# Mutating a minibinder against an SIS domain protein

The surface this binder covers combines a largely nonpolar stretch of helix and loop with neighboring strands and several charged side chains. It belongs to an SIS domain-containing protein from Verrucomicrobiota, and the binder is a helical miniprotein of 78 residues.

Target sequence: MPTLLTDLTQCKTFGEFTKAYANALAQSYNLILMPALEAAIQALEKCFQSEKTRLFLIGNGGSVSVASHFQYEVNHRLKVAYPHARAFNLCGNPETVSYISHASGFENVFLEQLERQAHKGDLLFAFSVTGNDQNILKACQWAKANKVLILGVSGYDGGKLKELADIPLHIPTPKPHYDITIDLFQVLTHSISCYLDRGLQR

Starting binder: SLAEYYAKQNKQFAKNFLRFAARYADGDEEELEEFAEQFFDIFKKNGYFTDEEIDDLFDDFDRDFGGDGLFRRFRRRR

Predicted starting complex, target first:
Amino acid sequence: MPTLLTDLTQCKTFGEFTKAYANALAQSYNLILMPALEAAIQALEKCFQSEKTRLFLIGNGGSVSVASHFQYEVNHRLKVAYPHARAFNLCGNPETVSYISHASGFENVFLEQLERQAHKGDLLFAFSVTGNDQNILKACQWAKANKVLILGVSGYDGGKLKELADIPLHIPTPKPHYDITIDLFQVLTHSISCYLDRGLQR
Amino acid sequence: SLAEYYAKQNKQFAKNFLRFAARYADGDEEELEEFAEQFFDIFKKNGYFTDEEIDDLFDDFDRDFGGDGLFRRFRRRR
């Protein structure tokens, strides 16, 4: 399906490369389905307006940085507009991640934290470049069985996460462009914060 | 074509999302209607679906979830 037309390997200078890189970001970002974006913002705003619902964030590798930064955006940047908003980055406690990995296996690091903290009606915001990370999928399967809404962000062909998510936010990027994909995850979450905040720009 | 691809993807997304919304509303028709109005107003206003596609979506929903006409104003007029 739609792929980037720009071949970054053909750029001869850094200037050509970095400008082509920026064009590739825009091209891939514009492929996100508009209805998916609208559904996601409705779900997030409803969550942030509620005193009872929580947002949980999961991801691996570079997606940990996206999850960590969005937790900061929700809990601090958006606190005036949404004083009840509460985001919980399940990637952010190395003691817990290492303990669960050792005791139960890496595939369980997000699942076991969700089982203890999440309730019906909460949101799970999951980030996976491939859409096929087992620890992400296992957590999402639990979320689906327990009426926790899944916002699933994926790159490449979307993998199994695209199929499993209640609201799939698929950014079609060609393999192996991991860097572009992670950047676009950050663009997405920043644009959400900017949109909801309206005036608290950095 | 790219337009045909997005039309197919948008239709499938809307079908899955409506079924999900019905499960989460858990019989609260007012909550389902309010949420769906915001969503399908955006779809209809921006041309993501034809009137026939909207009718088909709501016929499928009424069959599957026992709706009573909550979405009648989004269907084609007679």
């Amino acid at each position: 399906m739609p792929t980037l037309l720009t071949d970054l390997t053909q750029c001869k200078t850094f200037g050509e490369f970095t400008k082509a890189y920026a064009n590739a970001l825009a091209q891939s970002y514009n492929l996100i389905l508009m209805p998916a974006l609208e559904a996601a913002i409705q779900a997030l705003e409803k969550c942030f307006q509620s005193e009872k619902t929580r947002l949980f964030l999961i991801g691996n590798g570079g997606s940990v940085s996206v999850a960590s930064h969005f937790q900061y955006e929700v809990n601090h940047r958006l606190k005036v507009a949404y004083p009840h908003a509460r985001a919980f980055n399940l990637c952010g406690n190395p003691e817990t991640v290492s303990y669960i990995s050792h005791a139960s296996g890496f595939e369980n690091v997000f699942l076991e934290q969700l089982e203890r903290q999440a309730h019906k009606g909460d949101l799970l915001f999951a980030f996976s470049v491939t859409g096929n990370d087992q620890n992400i999928l296992k957590a999402c399967q639990w979320a689906k069985a327990n009426k926790v809404l899944i916002l699933g962000v994926s790159g490449y062909d979307g993998g199994k996460l695209k199929e499993l998510a209640d609201i799939p936010l698929h950014i079609p990027t060609p393999k192996p462009h991991y860097d572009i994909t992670i950047d676009l995850f950050q663009v997405l979450t920043h644009s959400i914060s900017c949109y909801l905040d309206r005036g608290l720009q950095r | 074509s790219l337009a045909e691809y997005y039309a197919k993807q948008n239709k499938q997304f809307a079908k899955n999302f409506l079924r999900f919304a019905a499960r989460y509303a858990d019989g609260d028709e007012e909550e389902l209607e309010e949420f769906a109005e915001q969503f399908f107003d955006i779809f209809k206003k921006n041309g993501y679906f034809t009137d026939e596609e909207i009718d088909d979506l709501f016929d499928d929903f009424d069959r599957d979830f026992g709706g009573d006409g909550l979405f009648r104003r989004f269907r084609r007029r007679r």

All structures and outcomes here are computed predictions, not measurements. Each mutant is made from, and compared with, the best design so far.

## 1. Y6->F

Binder Y6, in helix 1, rests on target L31. Is predicted binding better after Y6->F?

Prediction: Better, yes, and the mutation is kept. F6 reaches target L33 as well as L31. A ring without the hydroxyl probably suits these leucines better.

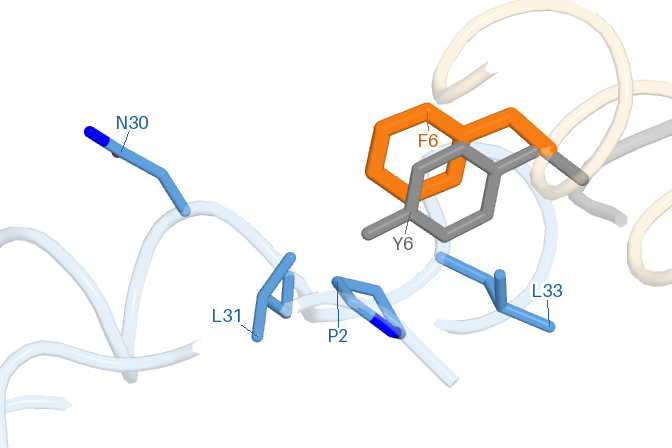
Y6->F, with the old side chain gray, the new one orange, and target P2, N30, L31 and L33 blue. Only one of the repeated predictions is pictured each time, with dashes for its possible hydrogen bonds; the discussion ignores those that don't recur across predictions.

## 2. F43->K

Binder F43, in helix 2, lies against target P35 and A39. With F43->K, would modelled binding get stronger?

Prediction: No, it would weaken. K43 makes no lasting target contact, and binder F39 and I42 leave target Q42. A flexible, charged chain seems a poor cover for this nonpolar patch.

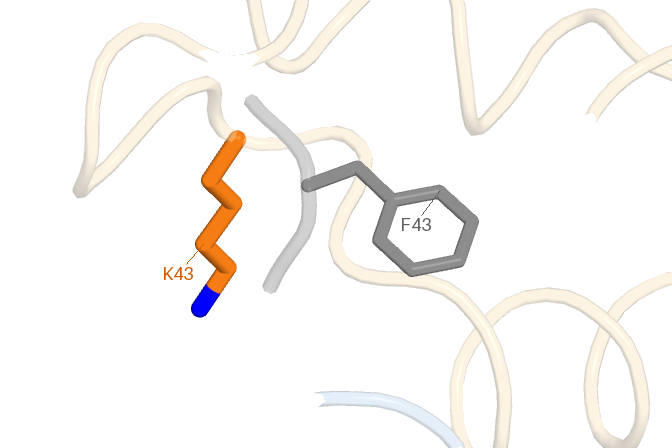
F43->K, with the old binder overlaid on the new pose and no target residue near enough to draw.

## 3. F35->Y

Binder F35, in helix 2, has no consistent target contact. If only predicted gains are worth keeping, does F35->Y qualify?

Prediction: It qualifies and is carried forward. Y35 makes no consistent contact either, so the effect may be indirect. Binder F13, R23 and Y24 gain packing against target A39, K144 and L149, respectively, while binder F17 and F39 lose some.

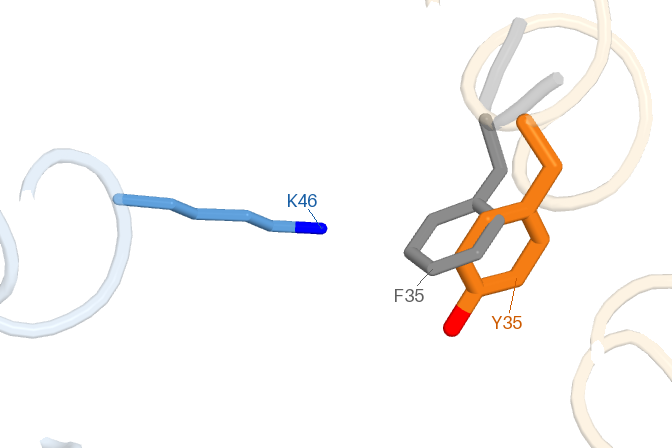
F35->Y with target K46.

## 4. F17->I

Binder F17, in helix 1, only grazes target A39. What word sums up computed binding after F17->I?

Prediction: Decline, and a large one. I17 brushes target D166 and I167, while the binder loses a salt bridge to target K46 and a hydrogen bond to Q42. The ring may brace the binder's helices in a way branched isoleucine cannot.

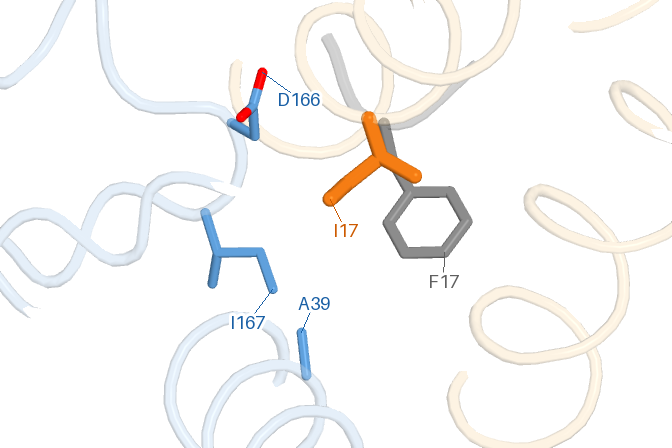
F17->I with target A39, D166 and I167.

## 5. N10->G

Binder N10, in helix 1, sits against target P35. Is N10->G bad news for predicted binding?

Prediction: Neither good nor bad, so N10 stays. G10 merely skims target L33, which binder F13 now contacts in place of F6. Such shifts may offset the missing side chain.

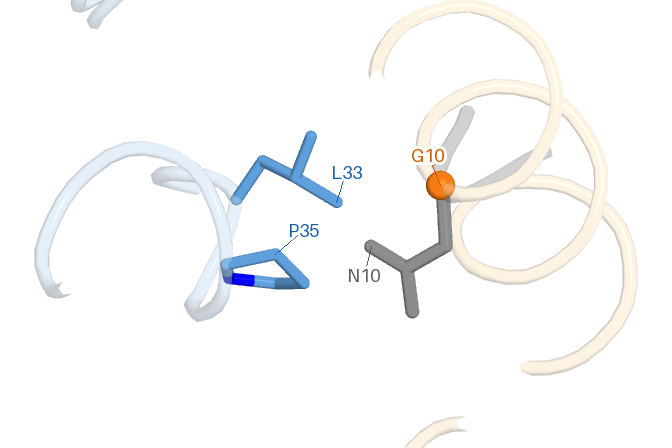
N10->G with target L33 and P35.

## 6. R23->Q

Binder R23, in helix 1, forms a salt bridge with target D166. It also lies against the like-charged target K144 and hydrogen-bonds to its backbone. What does R23->Q do to the complex's modelled strength?

Prediction: Nothing notable. Q23 only grazes target K144 and K147. Relief from charge repulsion may balance the lost bonds.

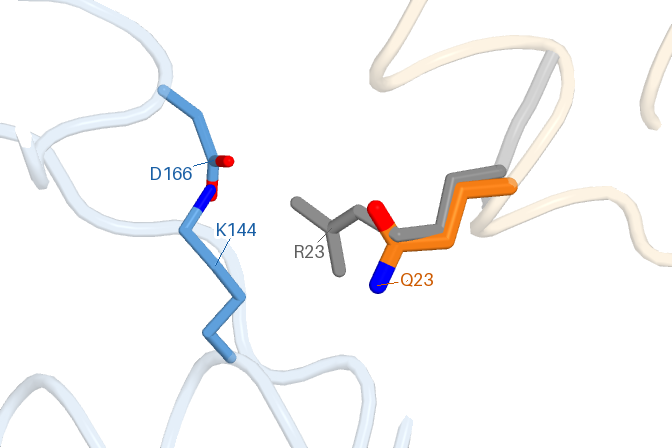
R23->Q with target K144 and D166.

## 7. F13->H

Binder F13, in helix 1, nestles among target P35, A36, A39, I167 and P168. Is computed binding better after F13->H?

Prediction: No, it is far worse. H13 holds on to only P35 and A36. The smaller, more polar ring probably cannot fill this hydrophobic hollow between helix and strand.

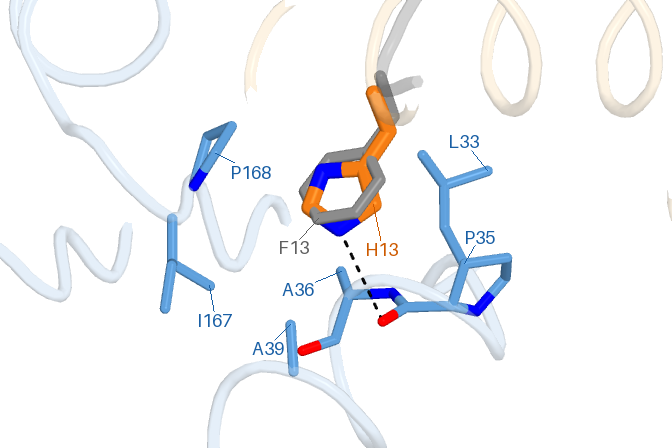
F13->H with target L33, P35, A36, A39, I167 and P168.

## 8. F20->Q

Binder F20, in helix 1, covers target L149 and D166. Would F20->Q strengthen predicted binding?

Prediction: No, it would stay about the same. Q20 leaves L149 but keeps D166 and hydrogen-bonds to target K144, apparently an even trade.

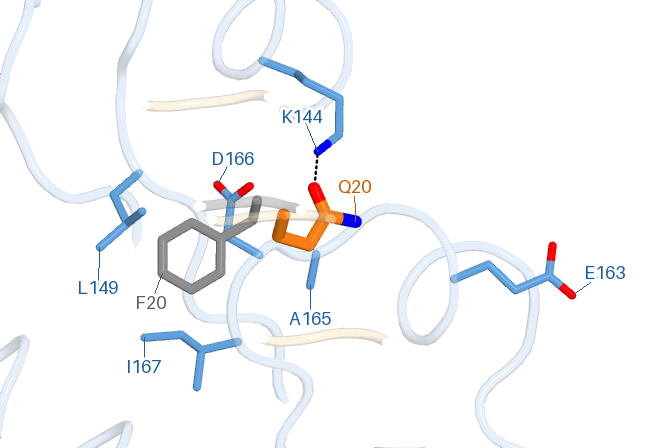
F20->Q with target residues including K144, L149 and D166.

## 9. Q38->H

Binder Q38, in helix 2, lightly touches target Q42. Does Q38->H qualify as an improvement?

Prediction: It doesn't; modelled binding goes down. H38 also just brushes Q42, but binder D41 loses its hydrogen bond there, and binder E34 its salt bridge to target K46. The ring may unsettle these polar neighbors.

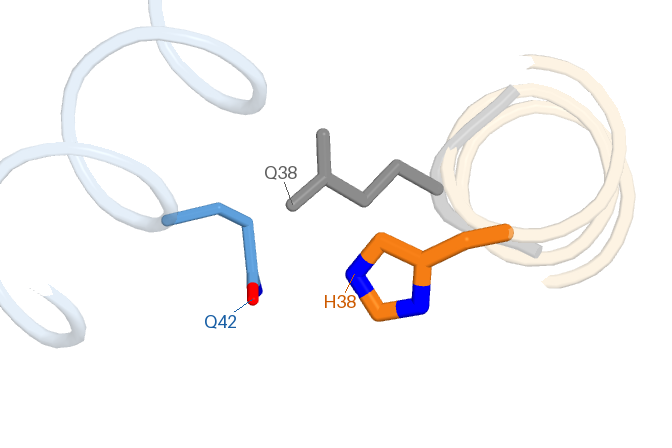
Q38->H with target Q42.

## 10. F43->G

Binder F43 now leans on target P35 alone. What follows for predicted binding from F43->G?

Prediction: Decline, and a steep one. G43 loses touch with the target, and new contacts from binder F39 and F49 to P35 do not compensate. As with lysine, losing the ring probably hurts, and glycine may also loosen the helix.

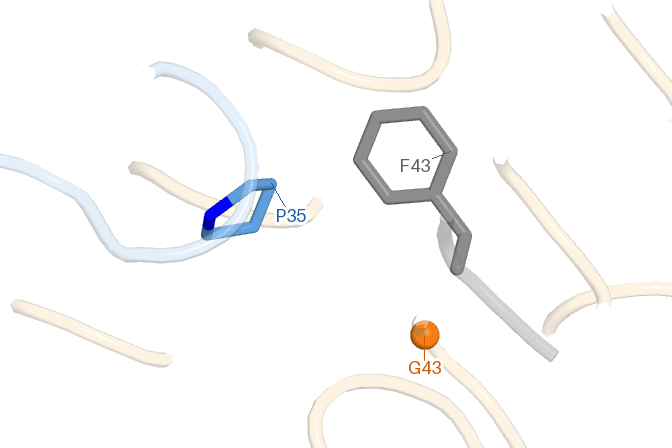
F43->G with target P35.

## 11. F20->M

Binder F20 still lies over target L149 and D166. Is F20->M bad news for computed binding?

Prediction: No, nor is it good news, and F20 stays. M20 touches the same residues, so a flexible nonpolar chain seems an adequate substitute in this design.

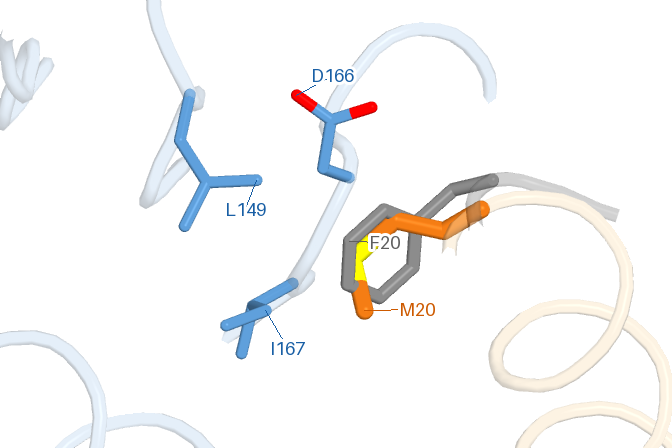
F20->M with target L149, D166 and I167.

## 12. R23->L

Binder R23 still engages target K144 and D166. What does R23->L do to the complex's expected strength?

Prediction: Nothing of note, so R23 remains. L23 gives up those contacts and only skims target K147. Together with the glutamine mutant, this suggests that arginine brings little net benefit.

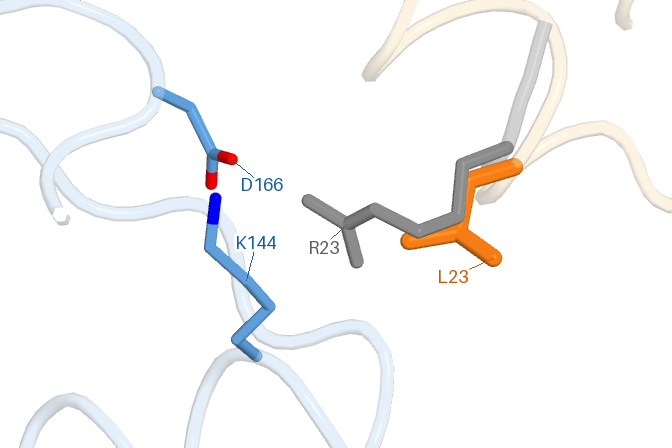
R23->L with target K144 and D166.

## 13. Y48->F

Binder Y48, in a loop, rests on target M34 and P35. Is modelled binding better after Y48->F?

Prediction: Not better, just about unchanged, and Y48 stays. F48 preserves both contacts, suggesting that the hydroxyl adds little.

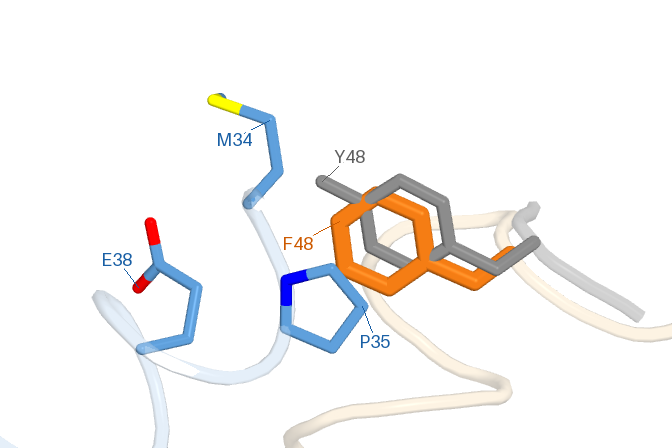
Y48->F with target M34, P35 and E38.

## 14. Y24->W

Binder Y24, in helix 1, contacts target K147, V148, L149 and D166, hydrogen-bonding to D166 and the V148 backbone. With Y24->W, would predicted binding get stronger?

Prediction: Yes, it would, and the mutation is kept. W24 gives up those hydrogen bonds but covers K147, V148 and L149, and its backbone bonds to K147. Binder E31 replaces D26 as that lysine's salt-bridge partner. The broader ring may fit the nonpolar parts of this patch better.

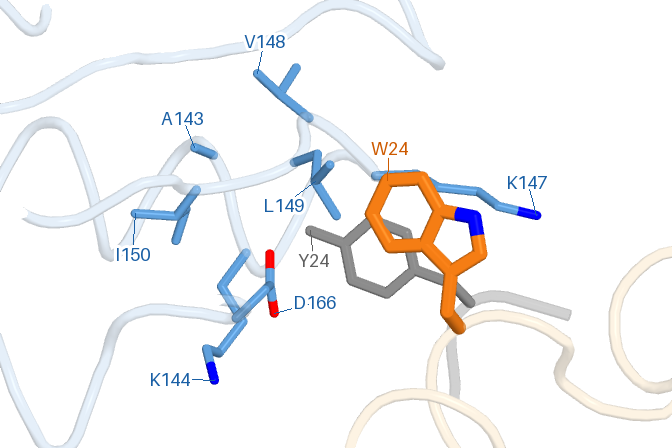
Y24->W with target residues including K147, V148, L149 and D166.

## 15. F13->L

Binder F13 now contacts target L33, P35, A36, A39 and P168. Does F13->L earn a place in the design?

Prediction: It doesn't; computed binding goes down. L13 keeps all but A39. Given the histidine result, this hollow appears to need both size and nonpolar character.

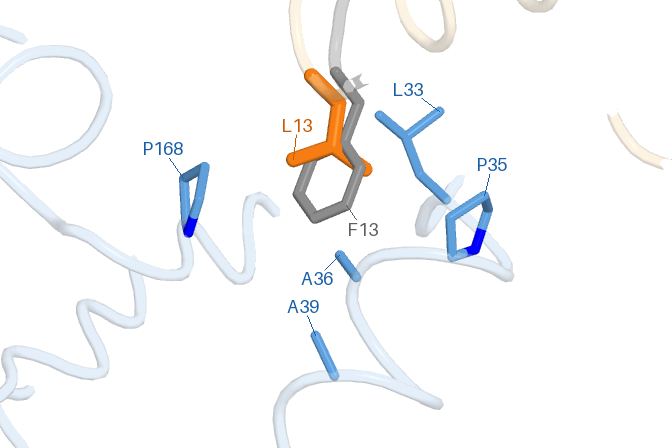
F13->L with target L33, P35, A36, A39 and P168.

## 16. F20->M

Binder F20, now a helical turn from W24, still covers target L149 and D166. What word describes the predicted effect of F20->M here?

Prediction: Decline. M20 keeps D166 but loses L149, and binder E31 parts from target K147. Since methionine and glutamine are tolerated beside Y24, the F20 ring may matter more with tryptophan as its neighbor.

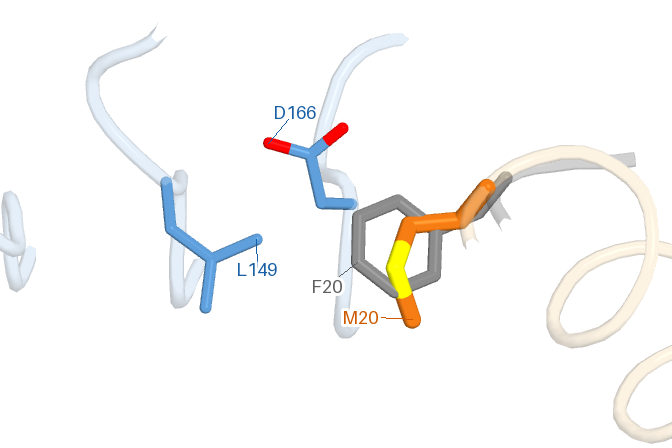
F20->M with target L149 and D166.

## 17. F58->L

Binder F58, in helix 3, has no lasting target contact. Is F58->L bad news for modelled binding?

Prediction: Yes, very bad news. L58 also stays off the target, so direct contacts cannot explain it. Binder W24 and E31 lose their bonds to target K147, and binder E34 its bridge to target K46, perhaps because a smaller side chain alters the binder's internal packing.

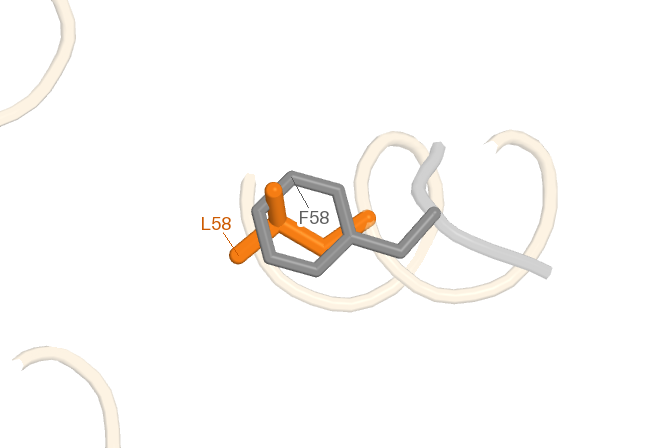
F58->L, with no target residue near enough to draw.

## What this target wants from a binder

The best design overall carries Y6->F, F35->Y and Y24->W. It is predicted to bind far better than the starting binder, with a confidently modelled interface.

Final binder: SLAEYFAKQNKQFAKNFLRFAARWADGDEEELEEYAEQFFDIFKKNGYFTDEEIDDLFDDFDRDFGGDGLFRRFRRRR

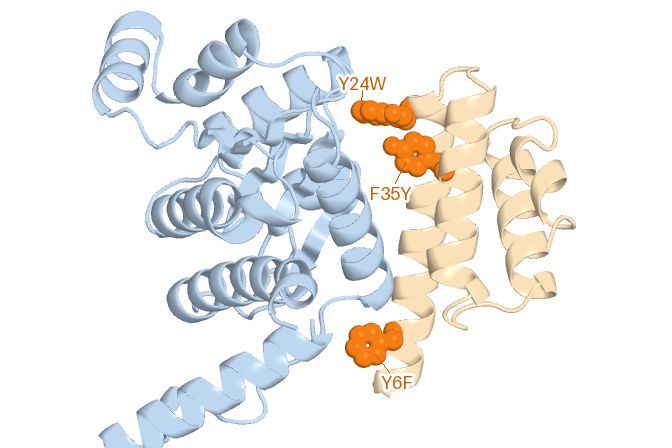
The whole final complex, with the target pale blue, the binder pale orange, and side chains that differ from the start as orange spheres.

The predictions favor aromatic side chains over the target's nonpolar stretch from L31 to A39: phenylalanine at binder positions 6, 13 and 43, and either tyrosine or phenylalanine at 48. Over target K147 to L149, they favor tryptophan at 24, accompanied by phenylalanine at 20. Beside target Q42, glutamine at 38 fares better than histidine, while positions 10 and 23 tolerate the replacements tried.

Residues with little direct contact also count, with tyrosine preferred at binder position 35 and phenylalanine at 17 and 58. The predictions argue against shrinking those two phenylalanines, against smaller or polar side chains at 13 and 43, and against assuming that a neutral mutation stays neutral once a neighbor changes.